Side-chain replacements in a nanobody against a bacterial cyclophilin-like protein

A surface that mixes aromatic rings with charged and polar groups poses a chemical problem: a binder must cover the greasy parts while replacing the hydrogen bonds that buried polar atoms once made with water. The target here, a bacterial cyclophilin-like domain-containing protein, presented such a surface across its strands and loops.

Target sequence: MMIMEVNGTAIQIKLEQNSSVDAMKELLRQGSITIPMKDYAHMEKFGNLGTRLPRNDKQITTKAGDVILSEGNLLVIYYAPNTWKFTRLGKVVNLTEKELKKVLGKGNIMATLILKDE

Starting nanobody (VHH): EVQLVESGGGVVQPGGSLRLSCAASGFTFSHYQMSWVRQAPGKGPEWVSWIQYDGAIAYYADSVKGRFTISRDNSKNTLYLQMNSLRPEDTALYYCATDRAHQLRFHSSSQGTLVTVSS

Predicted starting complex, target first:
């Protein structure tokens, strides 16, 4: 389980099982990470992790709540469809599409990533 | 070498329509998402619209939603922007740009096409 905290609200993300997720967990074991994330084309927020993780790219059509790794170094959370070659990291499990859009808001955000894998 | 050539701009009255084209060459057009970006006099660039590599999905800035339609013809390597119900605030130089992995890329071959909306 990964937590993305935005404006004091916890977004709960159920993680996939792959080598990209394993590397992400190891990164977060060193401590939480706060990254700026930009809104892009009214479909996603994306931010640079500051490091490159292993890729497991497949062609994916996203849905609201999909969390992906793009190009090995970009963390992306989707709130609308996009079809591209991405590595799936996880999906939002505690919010509906409408709630997620409200929490993410318009424009850019600051996101804090926290590992809660127990 | 990537080439992007915009055309179709001109002077129109408010409420009028224009159709912009962006002719692409020097790369595999069907592998790239594409965007239109505009720059009004004295202002910074403003993203206008985005279209998926296959044309299946498109998004719009709030300022143009419902008035502009982005499309593409991959067999002709051409991107389009149909602009209806034009307003004076749409006056700008319009550029096309490639997008791959969430990053717009402007190319030096892109000179833009000017749209002037005035009575």
């Amino acid at each position: 389980m990964m937590i993305m905290e935005v404006n004091g609200t916890a977004i709960q993300i159920k993680l996939e099982q792959n080598s990209s997720v394993d590397a992400m967990k190891e990164l977060l074991r060193q401590g939480s990470i706060t990254i700026p994330m930009k809104d892009y084309a009214h479909m996603e927020k994306f931010g640079n992790l500051g490091t490159r993780l292993p890729r497991n790219d497949k062609q994916i059509t996203t849905k609201a709540g999909d969390v992906i790794l793009s190009e090995g170094n970009l963390l992306v959370i989707y709130y609308a469809p996009n079809t591209w070659k991405f590595t799936r990291l996880g999906k939002v499990v505690n919010l509906t599409e409408k709630e997620l859009k409200k929490v993410l808001g318009k424009g850019n955000i600051m996101a804090t990533l926290i590992l809660k894998d127990e | 070498e990537v080439q992007l050539v915009e055309s179709g701009g001109g002077v129109v009255q408010p409420g009028g329509s224009l159709r912009l084209s962006c002719a692409a060459s020097g790369f595999t057009f069907s592998h790239y998402q594409m965007s239109w970006v505009r720059q009004a006099p004295g202002k910074g660039p403003e993203w206008v619209s985005w279209i998926q590599y296959d044309g299946a999905i498109a998004y719009y800035a709030d300022s143009v939603k419902g008035r502009f339609t982005i499309s593409r013809d991959n067999s002709k390597n051409t991107l389009y922007l149909q602009m209806n119900s034009l307003r004076p605030e749409d006056t700008a130089l319009y550029y096309c740009a490639t997008d791959r992995a969430h990053q717009l890329r402007f190319h030096s071959s892109s000179q833009g096409t000017l749209v002037t909306v005035s009575s």

All effects on binding were predictions, drawn from computer-built structures of the interface rather than from measurement. Residues are numbered sequentially along each chain, not by an antibody scheme, and CDR1 to CDR3 are the binder's variable loops.

Round 1. Arginine in place of Gln103, in CDR3, was predicted to weaken binding relative to the start. The glutamine had no steady target contact and the variant could not be placed reliably, so the cause was unclear.

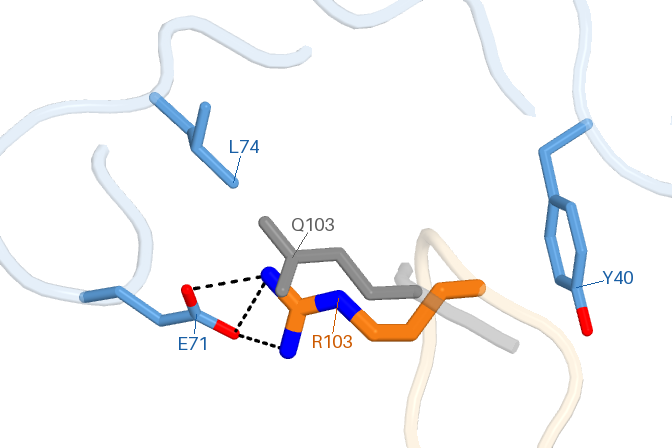
Arginine (orange) in place of Gln103 (gray), with target Tyr40, Glu71 and Leu74 (blue). Throughout, dashed lines are the polar contacts of just the one model drawn; the text goes by what most predictions agree on, which may be fewer bonds.

Round 2. Serine in place of Gln52, in CDR2, was expected to hurt. The glutamine had hydrogen-bonded to the backbone of target Thr83. The variant's position was uncertain, but serine may have been too short to reach.

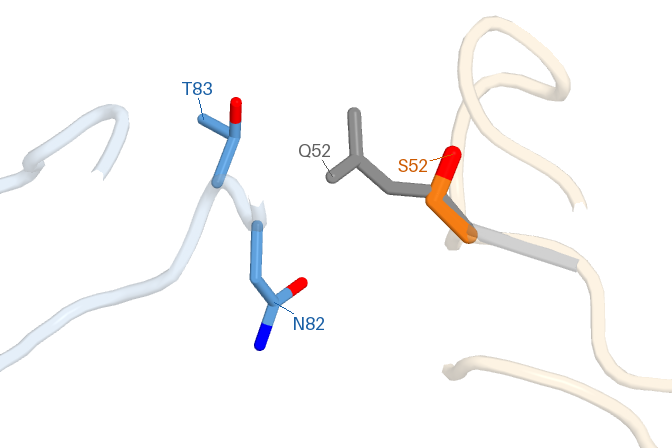
Serine in place of Gln52, overlaid on the earlier pose beside target Asn82 and Thr83.

Round 3. Leucine in place of Tyr53 and phenylalanine in place of Tyr59, in and just beyond CDR2, gave a poorer predicted binder. Tyr53 had rested on target Thr83, while Tyr59 had touched target Ala41, Met43 and Ala80 and hydrogen-bonded to the Pro81 backbone. Phenylalanine lacks the hydroxyl for that bond, but with paired changes and no dependable structure, neither could be blamed alone.

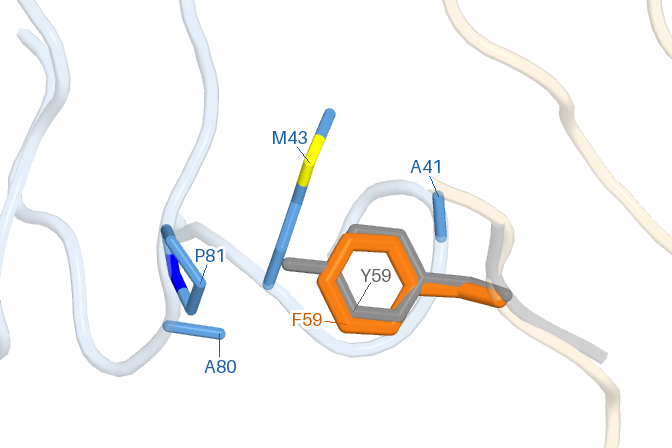
Phenylalanine in place of Tyr59, with target Ala41, Met43, Ala80 and Pro81.

Round 4. Tyrosine in place of Ile57, in CDR2, was predicted to strengthen binding greatly, and this variant succeeded the start as the running best. Isoleucine had touched only target Pro81, whereas tyrosine also reached Thr61, and binder Gln52 gained a further hydrogen bond to target Thr83. Aromatic rings sit well against proline, and the broader coverage probably contributed.

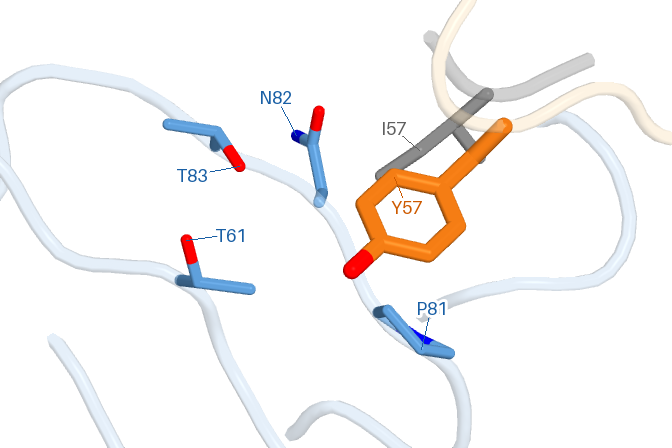
Tyrosine in place of Ile57, with target Thr61, Pro81, Asn82 and Thr83.

Round 5. Tyrosine in place of Asp99, in CDR3, was predicted to be strongly deleterious. Aspartate had lain against target Tyr40 and hydrogen-bonded to it. No trustworthy arrangement emerged for the variant, whose ring may have been too bulky.

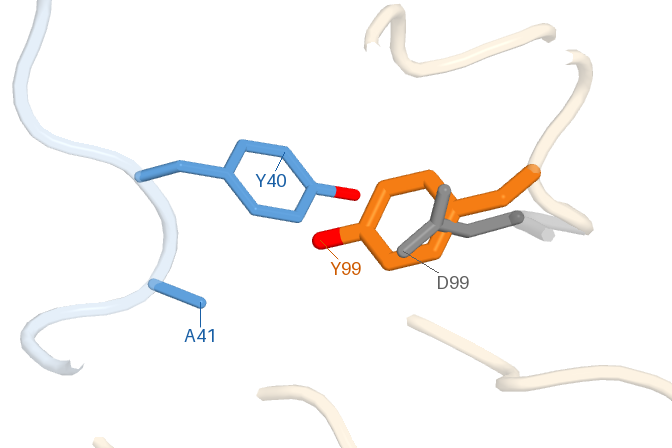
Tyrosine in place of Asp99, overlaid on the earlier pose beside target Tyr40 and Ala41.

Round 6. Leucine in place of Gln33, in CDR1, made a far poorer predicted binder. Glutamine had leaned on target Trp84. Although leucine might seem a natural partner for that ring, the modelled complex was too uncertain to show what it did.

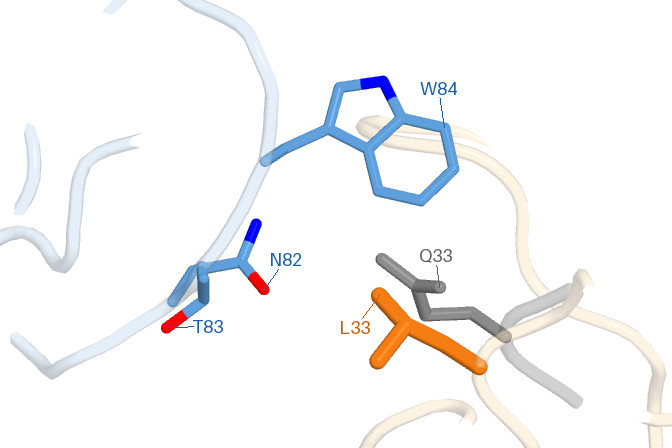
Leucine in place of Gln33, with target Asn82, Thr83 and Trp84.

Round 7. With valine in place of Gln52, binding was predicted to weaken sharply. Glutamine had both touched and hydrogen-bonded to target Thr83, while valine's contacts were unresolved. Together with the serine result, this suggested a need for both length and a polar tip.

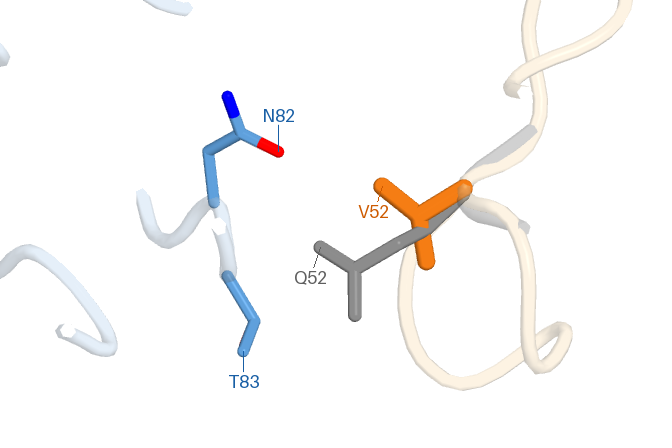
Valine in place of Gln52, overlaid on the earlier pose beside target Asn82 and Thr83.

Round 8. Methionine in place of Gln33 was expected to hurt badly. Whether the contact with target Trp84 survived could not be judged. Since flexible methionine and branched leucine both fared poorly, the missing amide was a likelier cause than shape alone.

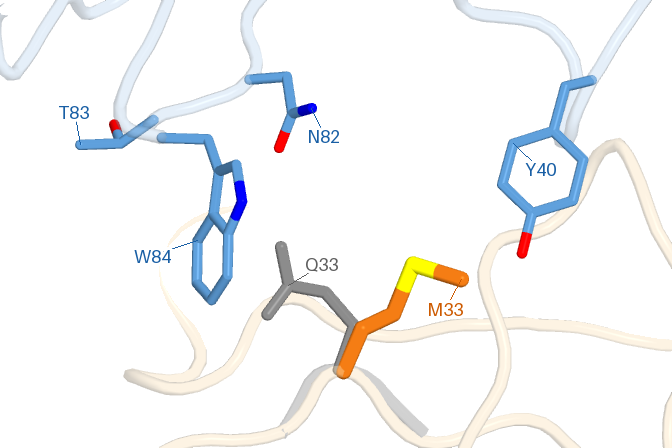
Methionine in place of Gln33, overlaid on the earlier pose beside target Tyr40, Asn82, Thr83 and Trp84.

Round 9. Phenylalanine in place of Tyr59, with arginine in place of His102 in CDR3, yielded a much poorer predicted binder. Phenylalanine stayed against target Met43 and Ala80 and touched Pro81, but lost the backbone hydrogen bond. Histidine had hydrogen-bonded to target Glu44 and Ser70 amid Phe46, Leu74, Val76 and Phe86. Arginine formed a salt bridge with Glu44 and hydrogen bonds to Ser70 and Tyr78, yet left Leu74, Val76 and Phe86. The new polar links apparently did not repay the losses, though neither replacement was tested alone.

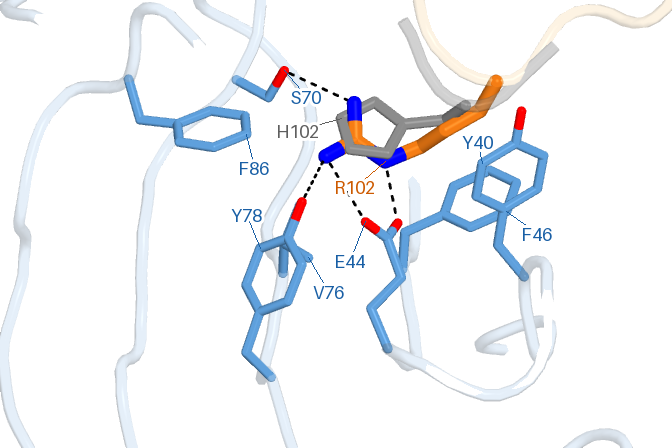
Arginine in place of His102, with target residues including Glu44, Phe46, Ser70 and Tyr78.

Round 10. Arginine in place of Tyr53 was predicted to be neutral and was not kept. Tyrosine had contacted target Thr83 and Trp84, and arginine retained only Trp84, suggesting that touching Thr83 from here mattered little.

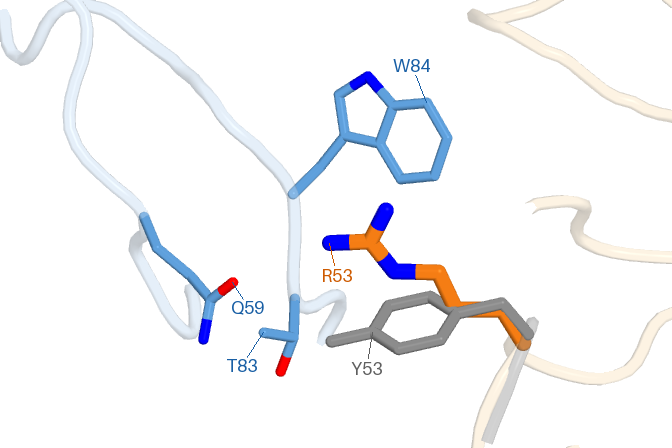
Arginine in place of Tyr53, with target Gln59, Thr83 and Trp84.

Round 11. Arginine in place of Gln103 and tryptophan in place of Leu104, both in CDR3, were together predicted to be beneficial and entered the running best. Where glutamine had grazed target Tyr40, arginine formed a salt bridge with target Glu71. Tryptophan lay against Tyr40 as leucine had, and added a backbone hydrogen bond to it. Given round 1, the arginine's value seemed to depend on its surroundings, which now included binder Tyr57 and Trp104.

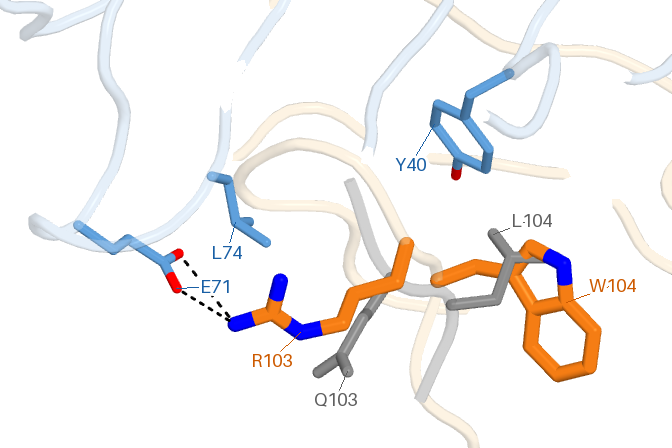
Arginine and tryptophan in place of Gln103 and Leu104, with target Tyr40, Glu71 and Leu74.

Round 12. Arginine in place of Asp99 was predicted to weaken binding severely. The variant had no reliable placement, but a long cation plausibly could not reproduce the small acid's fit and hydrogen bond to target Tyr40.

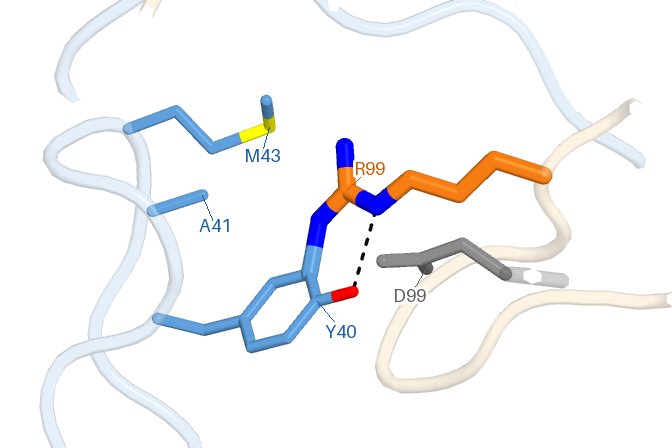
Arginine in place of Asp99, with target Tyr40, Ala41 and Met43.

Round 13. Methionine in place of Arg103 was expected to hurt. The salt bridge to target Glu71 vanished and methionine only brushed target Tyr40, although binder Trp50 gained contact with that ring. In this setting, the charge pair appeared to contribute.

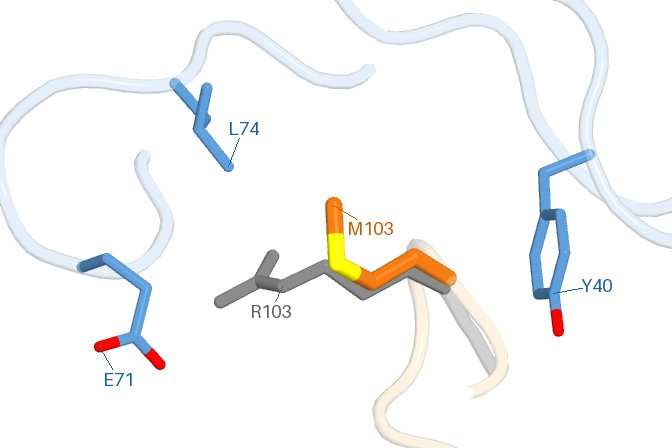
Methionine in place of Arg103, with target Tyr40, Glu71 and Leu74.

Round 14. Glutamine in place of Trp50, at the edge of CDR2, and threonine in place of Asp99 produced a far poorer predicted binder. Tryptophan's coverage of target Ala41, Met43 and Asn82 gave way to a hydrogen bond with Tyr40, while threonine touched Tyr40 without aspartate's bond. Binder Gln52 also lost some contact with target Thr83, and binder Tyr57 left target Thr61. The disturbance thus seemed to spread, though its source could not be assigned to either replacement.

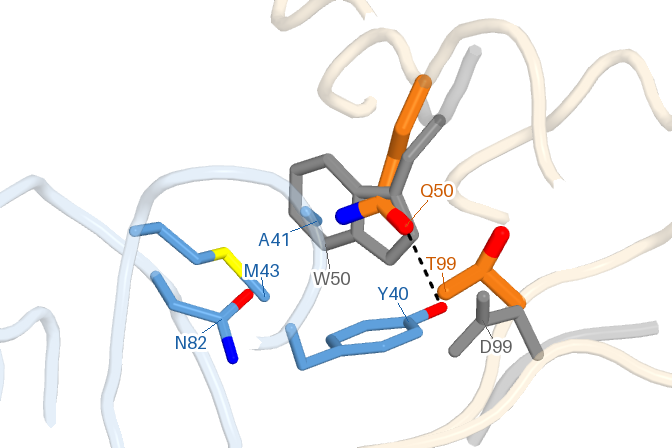
Glutamine and threonine in place of Trp50 and Asp99, with target Tyr40, Ala41, Met43 and Asn82.

Round 15. Glycine in place of Tyr59 was predicted to be highly deleterious. The new geometry was uncertain, but glycine offers neither a ring for target Met43 and Ala80 nor a hydroxyl for the Pro81 backbone, which probably explained the loss.

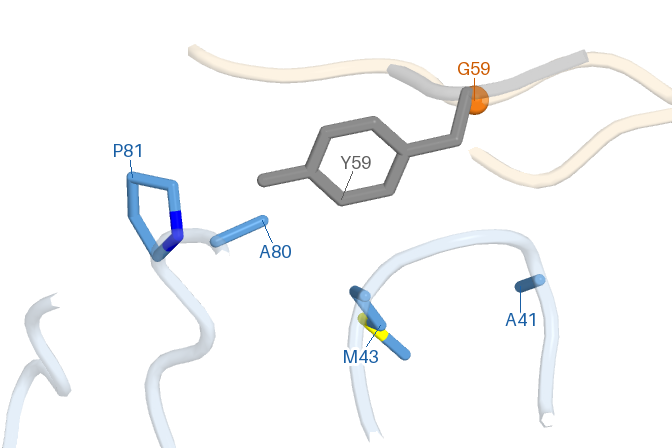
Glycine in place of Tyr59, with target Ala41, Met43, Ala80 and Pro81.

Round 16. Tyrosine in place of His31, in CDR1, gave a poorer predicted binder. Both side chains merely skimmed target Trp84, so the contacts did not explain the difference.

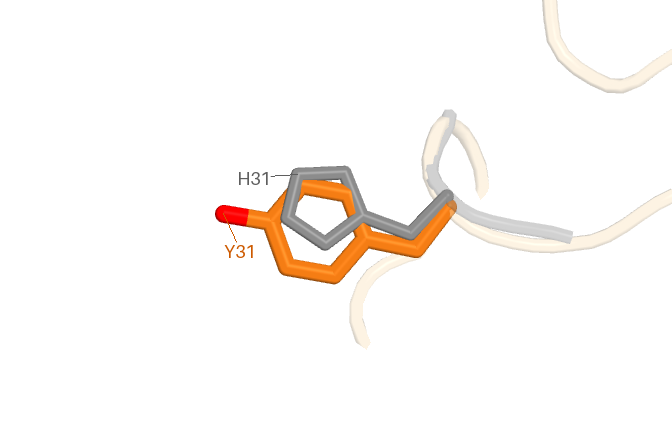
Tyrosine in place of His31, with no target residue near enough to draw.

Round 17. Isoleucine in place of Tyr53 was expected to help and joined the running best. Tyrosine had rested on target Thr83 and Trp84, whereas isoleucine scarcely reached Trp84. Binder Gln52 traded a hydrogen bond with target Thr83 for one with Asn82, binder Ala101 met target Phe86, and binder Trp47 left target His42. The benefit may therefore have come indirectly, as other residues resettled.

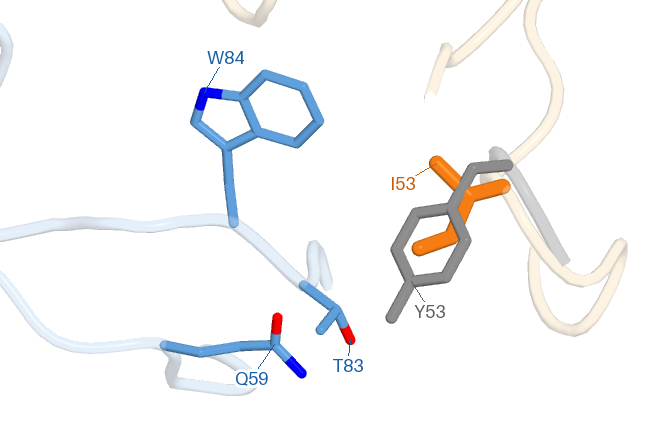
Isoleucine in place of Tyr53, with target Gln59, Thr83 and Trp84.

The overall best design carried Ile53, Tyr57, Arg103 and Trp104. It was a far better predicted binder than the start, and its interface was modelled with confidence.

Final sequence: EVQLVESGGGVVQPGGSLRLSCAASGFTFSHYQMSWVRQAPGKGPEWVSWIQIDGAYAYYADSVKGRFTISRDNSKNTLYLQMNSLRPEDTALYYCATDRAHRWRFHSSSQGTLVTVSS

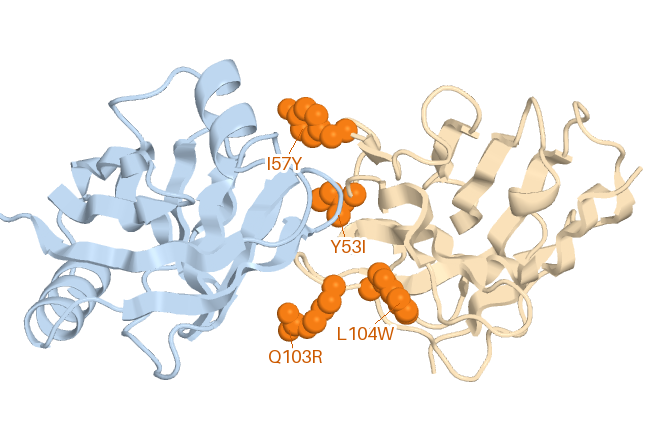
The final complex, with the target pale blue, the binder pale orange and side chains that differ from the start as orange spheres.

Along the target's Ala80 to Trp84 stretch, the predictions favored tyrosines at binder positions 57 and 59 for broad contact, and glutamines at 33 and 52, both of which ended up hydrogen-bonded to target Asn82 and the Thr83 backbone. Isoleucine suited position 53 despite making little contact. In CDR3 they favored a small acid at 99 against target Tyr40, and arginine at 103 paired with tryptophan at 104, facing target Glu71 and Tyr40. Binder Trp50 over target Met43, and binder His102 among the target's strands, also seemed worth keeping, though each was changed only in a pair.

The predictions argued against hydrophobic residues at 33, short ones at 52, bulky ones at 99, glycine at 59 and tyrosine at 31. Overall, they favored side chains that could lie closely against this target while also satisfying its polar groups.